# Side-chain changes in a minibinder against Helicobacter CdrR

A leucine on a surface helix lies at the centre of this binding site, with small and polar residues around it. The target is CdrR, the putative regulator of the Helicobacter two-component system CdrRS, and the binder is a helical minibinder of 64 residues. All structures and binding outcomes here are computed, not measured.

Target sequence: MKKVHKGRLFLLEDDVPLHAVIADFLTRVGFEVQGAYESAQALSILSCESFDLLLLDVQVSGTDSFETLQTLRQLHITTPTIFISVLSDMTSLKKAFDLGASDYLKKPFDLEELQIRIERLLITQKVHIGPDCFYEGGTLNVRGQNFFLTSKEKQLLEFFLRHQNTILSSDQIIANVWSYESGVDDSTLRTYIKNLRKLLGKDIIQNVKGLGYCFKNPCV

Starting binder: MKTEEQLIREFLRLFKEYQEKYPDKGRLLKKINKEFMEKIANADIEEFDKNFDKIVDKLFGRLQ

The predicted pose of the binder on its target:
């Protein structure tokens, strides 16, 4: 039986008791959590699997997590990322956001605060797409009629919604939605694009010749 | 002697270069990445470091 979850999270934290506390809490509130205790393990997993959000403790054994995120960005992995750190100086904050972090959470923190910050970055609230269309939690409402999206359709649409009005190459989309899963190529992506266009209208997802796709939301 | 993390980072730099050079071979590149990560996870790192170039050449040689 396939479980429904609010998002697939990756946790890099080398403090074993803290790791367990965070993972158990996030699991109880509805997330799927996979973790690592060191940078080498994190790089191995994150280069091969896709996640909806990364939680990276800045200070872990080995290379710091700033370098880990830099490596992922060089591989075109743009997953939303929250750094967690005892460090709160301006240099650390600037470095985090210069590398493309989505948020920076200072230790010590409340688990409810972490949950709020995660949920703000995930698309869990109603998003309007044009005058008679909105998306909410895997369901697309078009002119009052609900359409249930498959898991990959949901992931693809949410990736486009995070990158509205941005040209995304086929490689970027595949790397972030499928993480180079076996059997996924441009023809597979085109099939999913076609399916979304059927629901949203052909002008919402535009081909940009030789460059990729652009999601153009008339409400933005 | 290089650490496990340093070897993974070196591999991923090469992997990125091959992704750019062979944009049509994504499936084989994904298999190569997975095989490298499995090999290093089960390895004596000192021995792996000594054989790194040989391992990488064998894996990426499948692209040519």
């Amino acid at each position: 039986m396939k479980k429904v979850h609010k998002g697939r999270l990756f946790l890099l934290e080398d403090d074993v008791p803290l790791h367990a506390v965070i993972a158990d809490f996030l699991t109880r509130v509805g997330f799927e959590v996979q973790g690592a205790y060191e940078s080498a393990q994190a790089l191995s997993i994150l280069s091969c699997e896709s996640f909806d959000l990364l939680l990276l403790d800045v200070q872990v054994s080995g290379t710091d997590s700033f370098e880990t995120l830099q490596t992922l960005r060089q591989l075109h992995i743009t997953t939303p990322t929250i750094f967690i750190s005892v460090l709160s100086d301006m240099t650390s904050l600037k470095k985090a956001f210069d590398l493309g972090a989505s948020d920076y959470l200072k230790k010590p923190f409340d688990l409810e605060e972490l949950q709020i910050r995660i949920e703000r970055l995930l698309i869990t609230q109603k998003v309007h797409i044009g005058p008679d269309c909105f998306y909410e939690g895997g369901t697309l409402n078009v002119r009052g009629q609900n359409f249930f999206l498959t898991s990959k359709e949901k992931q693809l649409l949410e990736f486009f919604l995070r990158h509205q009005n941005t040209i995304l190459s086929s490689d970027q989309i595949i790397a972030n939605v499928w993480s180079y899963e076996s059997g996924v190529d441009d023809s597979t992506l085109r099939t999913y694009i076609k399916n979304l266009r059927k629901l949203l209208g052909k002008d919402i997802i535009q081909n940009v010749k030789g460059l990729g796709y652009c999601f153009k939301n008339p409400c933005v | 002697m290089k650490t496990e993390e340093q070897l993974i980072r070196e591999f991923l730099r090469l992997f990125k270069e091959y992704q750019e050079k062979y944009p049509d071979k994504g499936r084989l590149l994904k298999k190569i990445n997975k095989e490298f990560m499995e090999k290093i996870a089960n390895a004596d790192i000192e021995e792996f470091d000594k054989n790194f170039d040989k391992i990488v050449d064998k894996l990426f040689g499948r692209l040519q």

Each round alters the parent sequence, meaning the best design so far, and is compared with it.

## Round 1: I8Y

Ile8, in the binder's first helix, rests against target Ala40 and Leu43. Against the target, the I8Y form is predicted to perform far worse than the parent sequence, and it is dropped. The variant has no reliable pose. A tyrosine ring is probably too large to fit so close to the target helix.

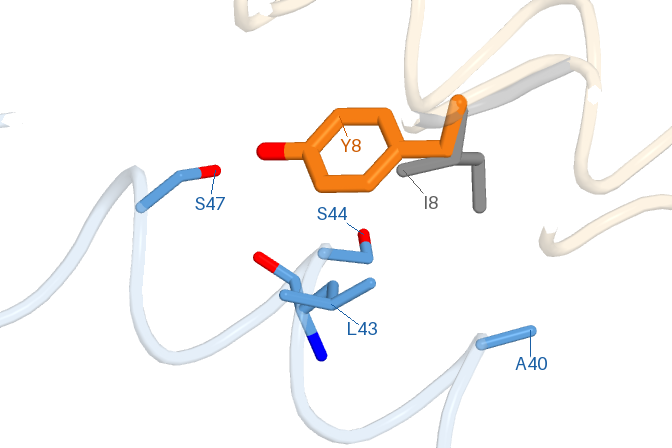
I8Y overlaid on the parent pose near target Ala40 and Leu43, with the old side chain gray, the new one orange and target residues blue. The close-ups each come from a single predicted structure, whose polar contacts are dashed; the text follows the consensus of the predictions, so the two can differ.

## Round 2: R9F

Binder Arg9, also in helix 1, lies against target Leu43 and Glu67 and hydrogen-bonds to Thr68, Thr71 and the Glu67 backbone. Once R9F is introduced, the modelled interaction weakens sharply, so the parent sequence stays. No dependable placement emerges, perhaps because phenylalanine offers this polar patch no hydrogen bond.

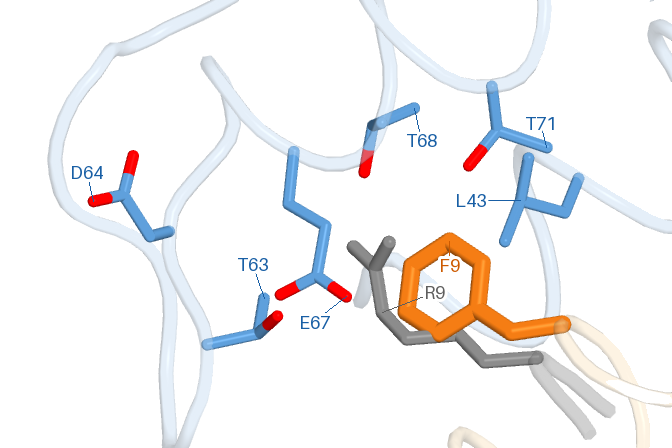
R9F beside target Leu43, Glu67, Thr68 and Thr71.

## Round 3: R9H and R27Q

Histidine replaces binder Arg9 at that same patch, and glutamine replaces Arg27, which grazes target Gly183 from helix 2. The variant is predicted to bind far less tightly than the parent sequence and is set aside. Its position is uncertain. Losing two positive charges near acidic target residues may hurt, but neither change can be blamed alone.

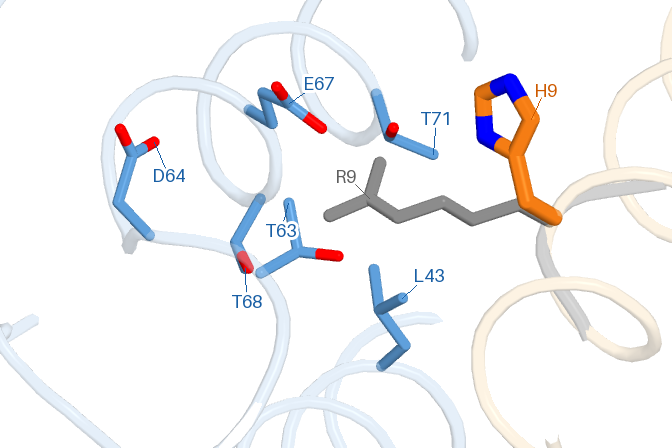
R9H overlaid on the parent pose, with target Leu43, Glu67, Thr68 and Thr71.

## Round 4: F15L

Binder Phe15, in helix 1, makes no lasting contact with the target. The computed complex bearing F15L is likely tighter than with the parent sequence, and the change is carried forward.

Leu15 only brushes target Leu75, but the binder shifts, bringing its Leu12 onto target Thr71 and its Met37 onto target Cys48. The benefit therefore seems indirect: a smaller side chain may let both helices settle more closely.

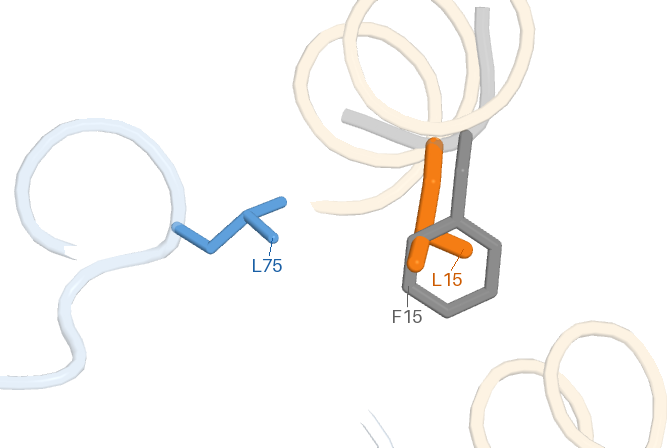
F15L next to target Leu75.

## Round 5: R9P and L12M

Binder Arg9 holds its hydrogen bonds around target Glu67, Thr68 and Thr71, while Leu12 sits among target Leu43, Thr71 and Leu75. If R9P and L12M are engineered in, the target is expected to find the binder a much looser partner. Neither is kept, and no clear pose is available. Proline lacks the backbone NH that a helix needs and is a plausible culprit, although methionine may contribute.

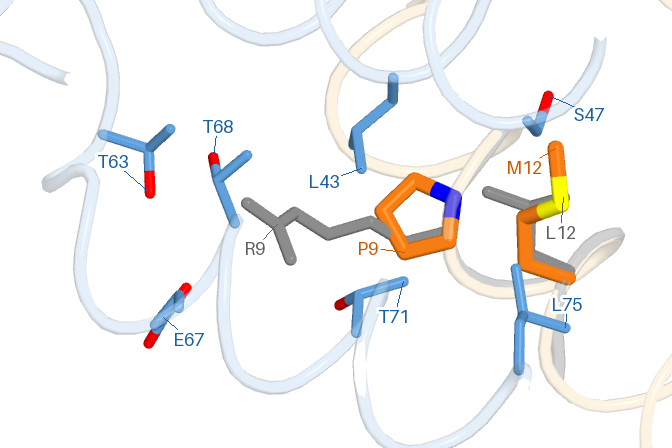
R9P and L12M overlaid on the parent pose, with target Leu43, Glu67, Thr71 and Leu75.

## Round 6: I8E and R9H

These changes replace binder Ile8, on target Ala40 and Leu43, and Arg9, which reaches from target Leu43 to the polar patch. The variant performs far worse than the parent sequence in the prediction and is discarded. It cannot be placed with confidence. Burying a carboxylate against nonpolar residues would be costly, though this pair does not isolate that effect.

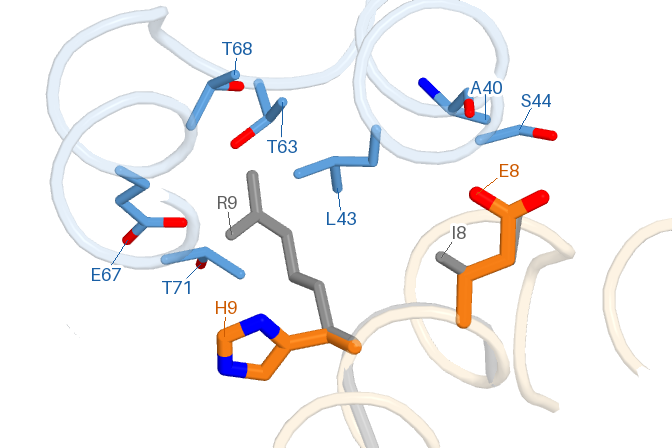
I8E and R9H overlaid on the parent pose, with target Ala40, Leu43, Glu67 and Thr71.

## Round 7: K16V and G26A

Binder Lys16, in helix 1, leans on target Gln74, and Gly26, in helix 2, has no consistent contact. With K16V and G26A introduced, the predicted interaction strengthens, and both join the parent sequence.

Val16 touches target Gln74 and Leu75. Ala26 meets target Asp171 and Gln172, and its backbone hydrogen-bonds to Asp171. Binder Arg27 gains its own backbone bond to Asp171 and a contact with target Ala175. Meanwhile, binder Arg9 loses its bond to target Thr71, and Leu12 leaves target Leu75. Alanine favors a helix more than glycine does and may steady this second patch, but the credit belongs to the pair.

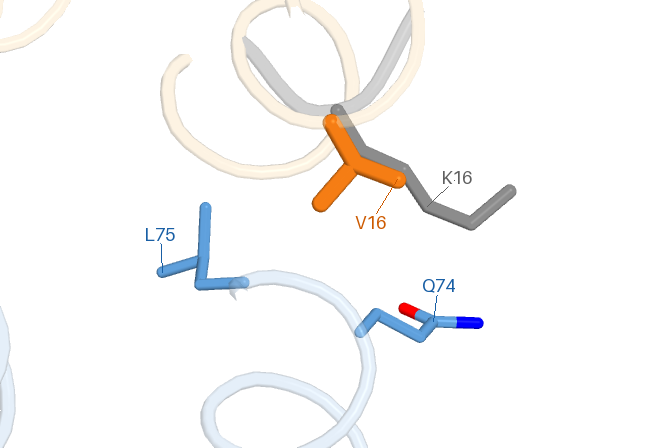
K16V by target Gln74 and Leu75, with the old binder overlaid on the new pose.

## Round 8: R27Y and N33Q

Binder Arg27 now forms a salt bridge with target Asp171, lies along Ile174 and Ala175, and hydrogen-bonds to the Val184 backbone. Further along helix 2, binder Asn33 bonds to the side chain and backbone of target Ser47. The variant is computed to bind much less tightly than the parent sequence, which stands. No trustworthy pose results. Tyrosine cannot supply the salt bridge and glutamine may overreach Ser47, so either could be responsible.

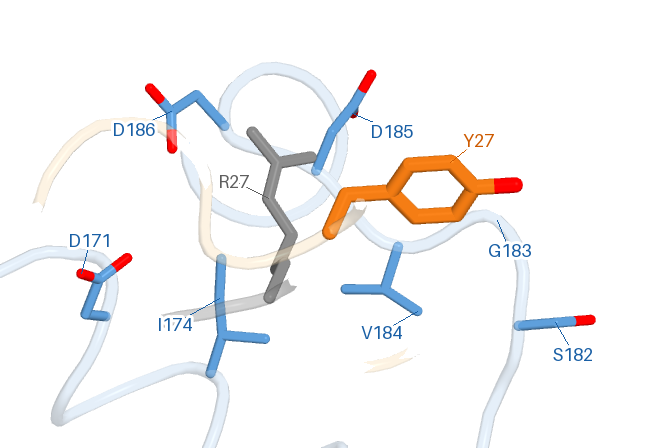
R27Y among target Asp171, Ile174 and Val184.

## Round 9: N33Q and M37F

Binder Asn33, the partner of target Ser47, changes together with Met37, which covers target Ser44 and Cys48 a helical turn away. The modelled complex is likely far looser than with the parent sequence, so both changes are left behind. The binding geometry is unresolved, but a longer amide and a rigid ring may crowd these small target residues.

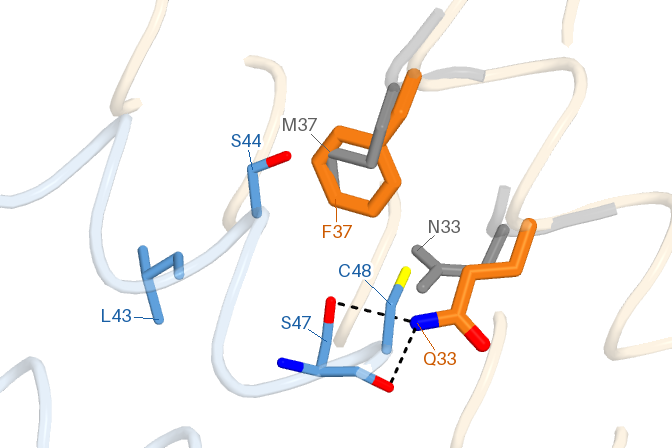
N33Q and M37F facing target Ser44, Ser47 and Cys48.

## Round 10: E5N and M37V

Binder Glu5, early in helix 1, touches target Ala40 and hydrogen-bonds to Thr63, while binder Met37 lies on target Ser44 and Cys48. With E5N and M37V built in, the target is predicted to find a far looser partner, and the parent sequence is retained. There is no firm pose to inspect. Both replacements are shorter and less suited to a helix, which may cost reach and stability.

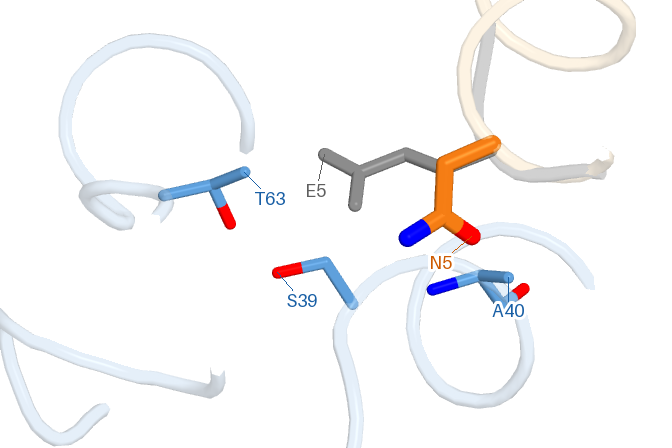
E5N overlaid on the parent pose, with target Ser39, Ala40 and Thr63.

## Round 11: N33S

Here binder Asn33, hydrogen-bonded to target Ser47, changes alone. The N33S form is predicted to perform far worse than the parent sequence and is not kept. It finds no convincing position on the target. Serine can hydrogen-bond, but it is probably too short to engage both the backbone and the hydroxyl of Ser47.

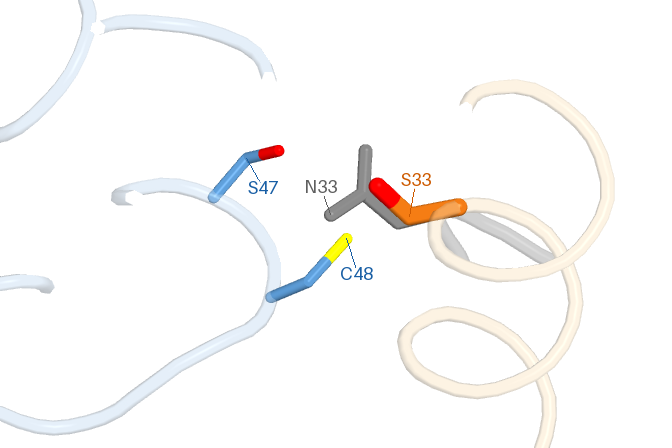
N33S near target Ser47 and Cys48.

## Round 12: N33Q and M37S

This pair lengthens binder Asn33, at target Ser47, and shortens Met37, at target Ser44 and Cys48. Once both are introduced, the computed interaction weakens greatly, leaving the parent sequence in place. The pose is again uncertain. Every variant lacking Asn33 fares badly, which suggests that its exact length matters, though lost methionine packing may add to the cost.

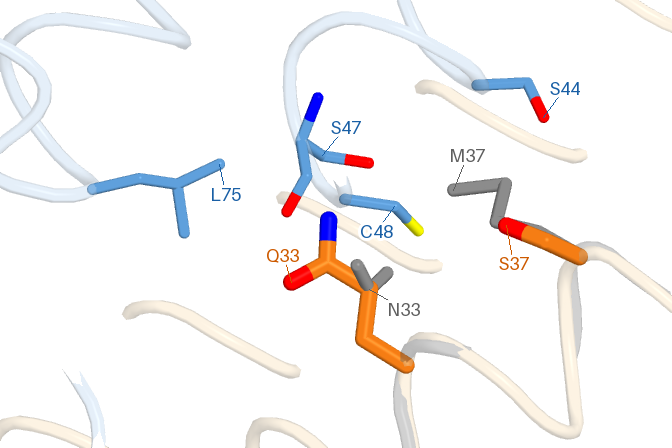
N33Q and M37S overlaid on the parent pose, with target Ser44, Ser47 and Cys48.

## Round 13: I8F and Q19H

Binder Ile8 sits on target Ala40 and Leu43, and Gln19, late in helix 1, skims target Gln74, Leu75 and His76. The variant is expected to bind far less tightly than the parent sequence and is dropped. No reliable arrangement is found. As with tyrosine, a ring at position 8 may not fit, although Q19H is not tested separately.

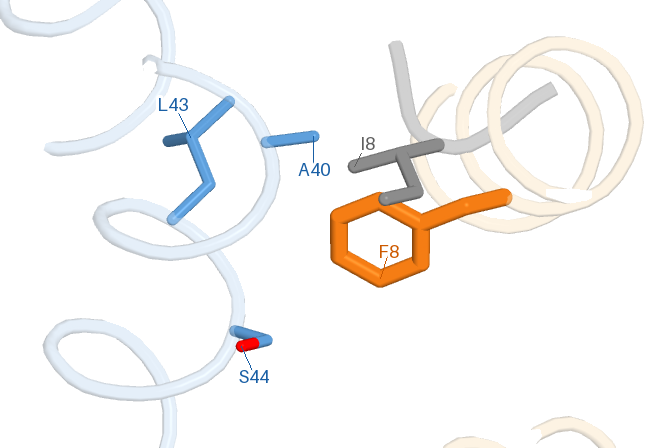
I8F against target Ala40, Leu43 and Ser44.

## Round 14: E5N and V16T

Binder Glu5 contacts target Ala40 and Thr63, and Val16 contacts target Gln74 and Leu75. The predicted complex bearing E5N and V16T is likely looser than with the parent sequence, so neither is adopted.

Asn5 and Thr16 make only glancing contact with those neighbors. Binder Leu12 regains target Leu75 and Lys30 reaches target Tyr180, but these gains apparently do not offset the lighter contact at the changed positions.

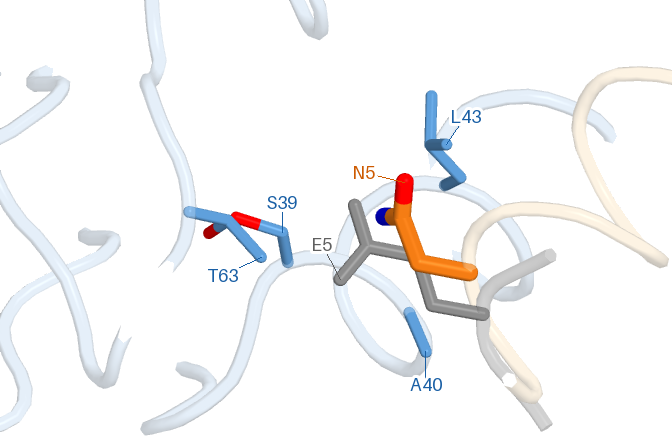
E5N near target Ser39, Ala40, Leu43 and Thr63.

## Round 15: E5F

Phenylalanine replaces binder Glu5, which touches target Ala40 and bonds to Thr63. If E5F is engineered in, the target is predicted to find an essentially unchanged partner, and the parent sequence keeps Glu5.

The ring spreads over target Ser39, Ala40, Leu43, Thr63 and Glu67, and binder Leu12 picks up target Ser47 and Leu75. However, binder Arg9 loses its packing on Leu43 and Glu67 and its bond to Thr68, while binder Glu4 nears the like-charged target Glu38. The gains and losses appear to cancel.

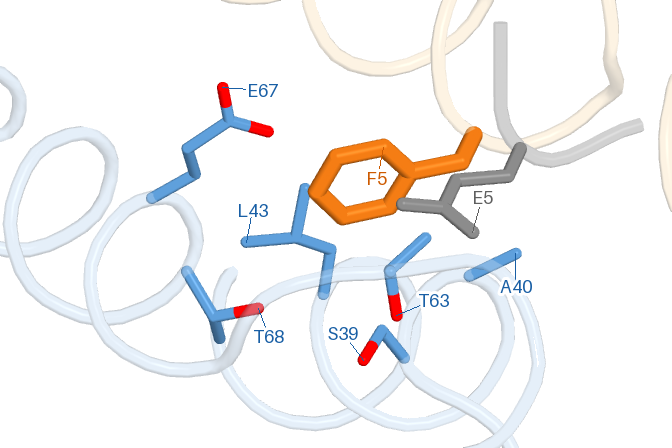
E5F with target Ser39, Ala40, Leu43, Thr63 and Glu67.

## Round 16: R9H and V16S

Binder Arg9 lies on target Leu43, forms a salt bridge with Glu67 and hydrogen-bonds to Thr68. Binder Val16 rests on target Gln74 and Leu75. The form with R9H and V16S is predicted to perform better than the parent sequence, and both changes are kept.

His9 preserves the packing on Leu43 and Glu67 and bonds to target Thr71, while Ser16 bonds to the Gln74 backbone. Binder Leu12 gains target Ser47 and Leu75, although Glu5 leaves target Ala40 and approaches the like charge of Glu67. Compact hydrogen-bonding side chains may seat helix 1 better. The poor results with R9H in rounds 3 and 6 could reflect its companion changes or the earlier parent sequences.

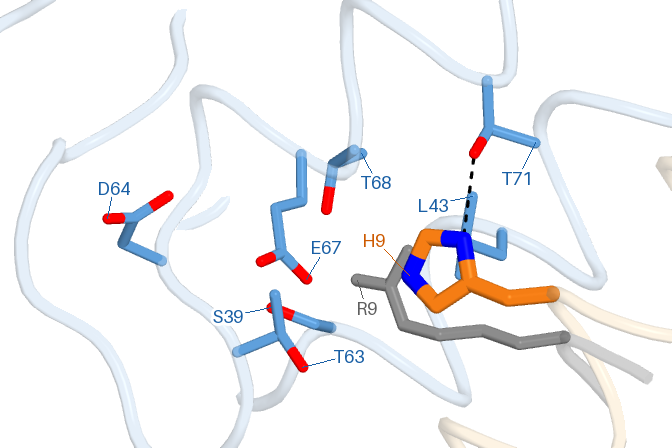
R9H among target Leu43, Glu67, Thr68 and Thr71.

## The resulting design: R9H, F15L, K16S and G26A

The round 16 variant is the best overall. It is predicted to bind far better than the start, with a confidently modelled interface.

Final binder: MKTEEQLIHEFLRLLSEYQEKYPDKARLLKKINKEFMEKIANADIEEFDKNFDKIVDKLFGRLQ

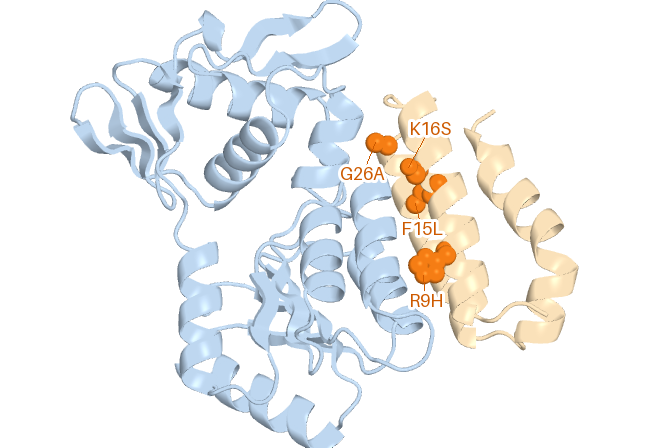
The final complex, with the target pale blue, the binder pale orange and side chains that differ from the start as orange spheres.

## What CdrR wants from a binder

On binder helix 1, the predictions favor aliphatic side chains along target Ala40, Leu43 and Leu75: Ile8, Leu12, and leucine over phenylalanine at 15. Position 9 appears to need a residue that both packs and hydrogen-bonds, such as histidine or arginine. Valine and serine at 16 each feature in an improved pair, while position 5 accepts glutamate or phenylalanine.

On helix 2, they favor Asn33 against target Ser47. The best design also places Ala26 and Arg27 at target Asp171 and Met37 on target Ser44, although the evidence for these comes only from paired changes.

Single changes argue against tyrosine at 8, phenylalanine at 9 and serine at 33. Less directly, the predictions also discourage phenylalanine or glutamate at 8, proline within helix 1, glutamine at 33, asparagine at 5, and replacing Arg27 or Met37.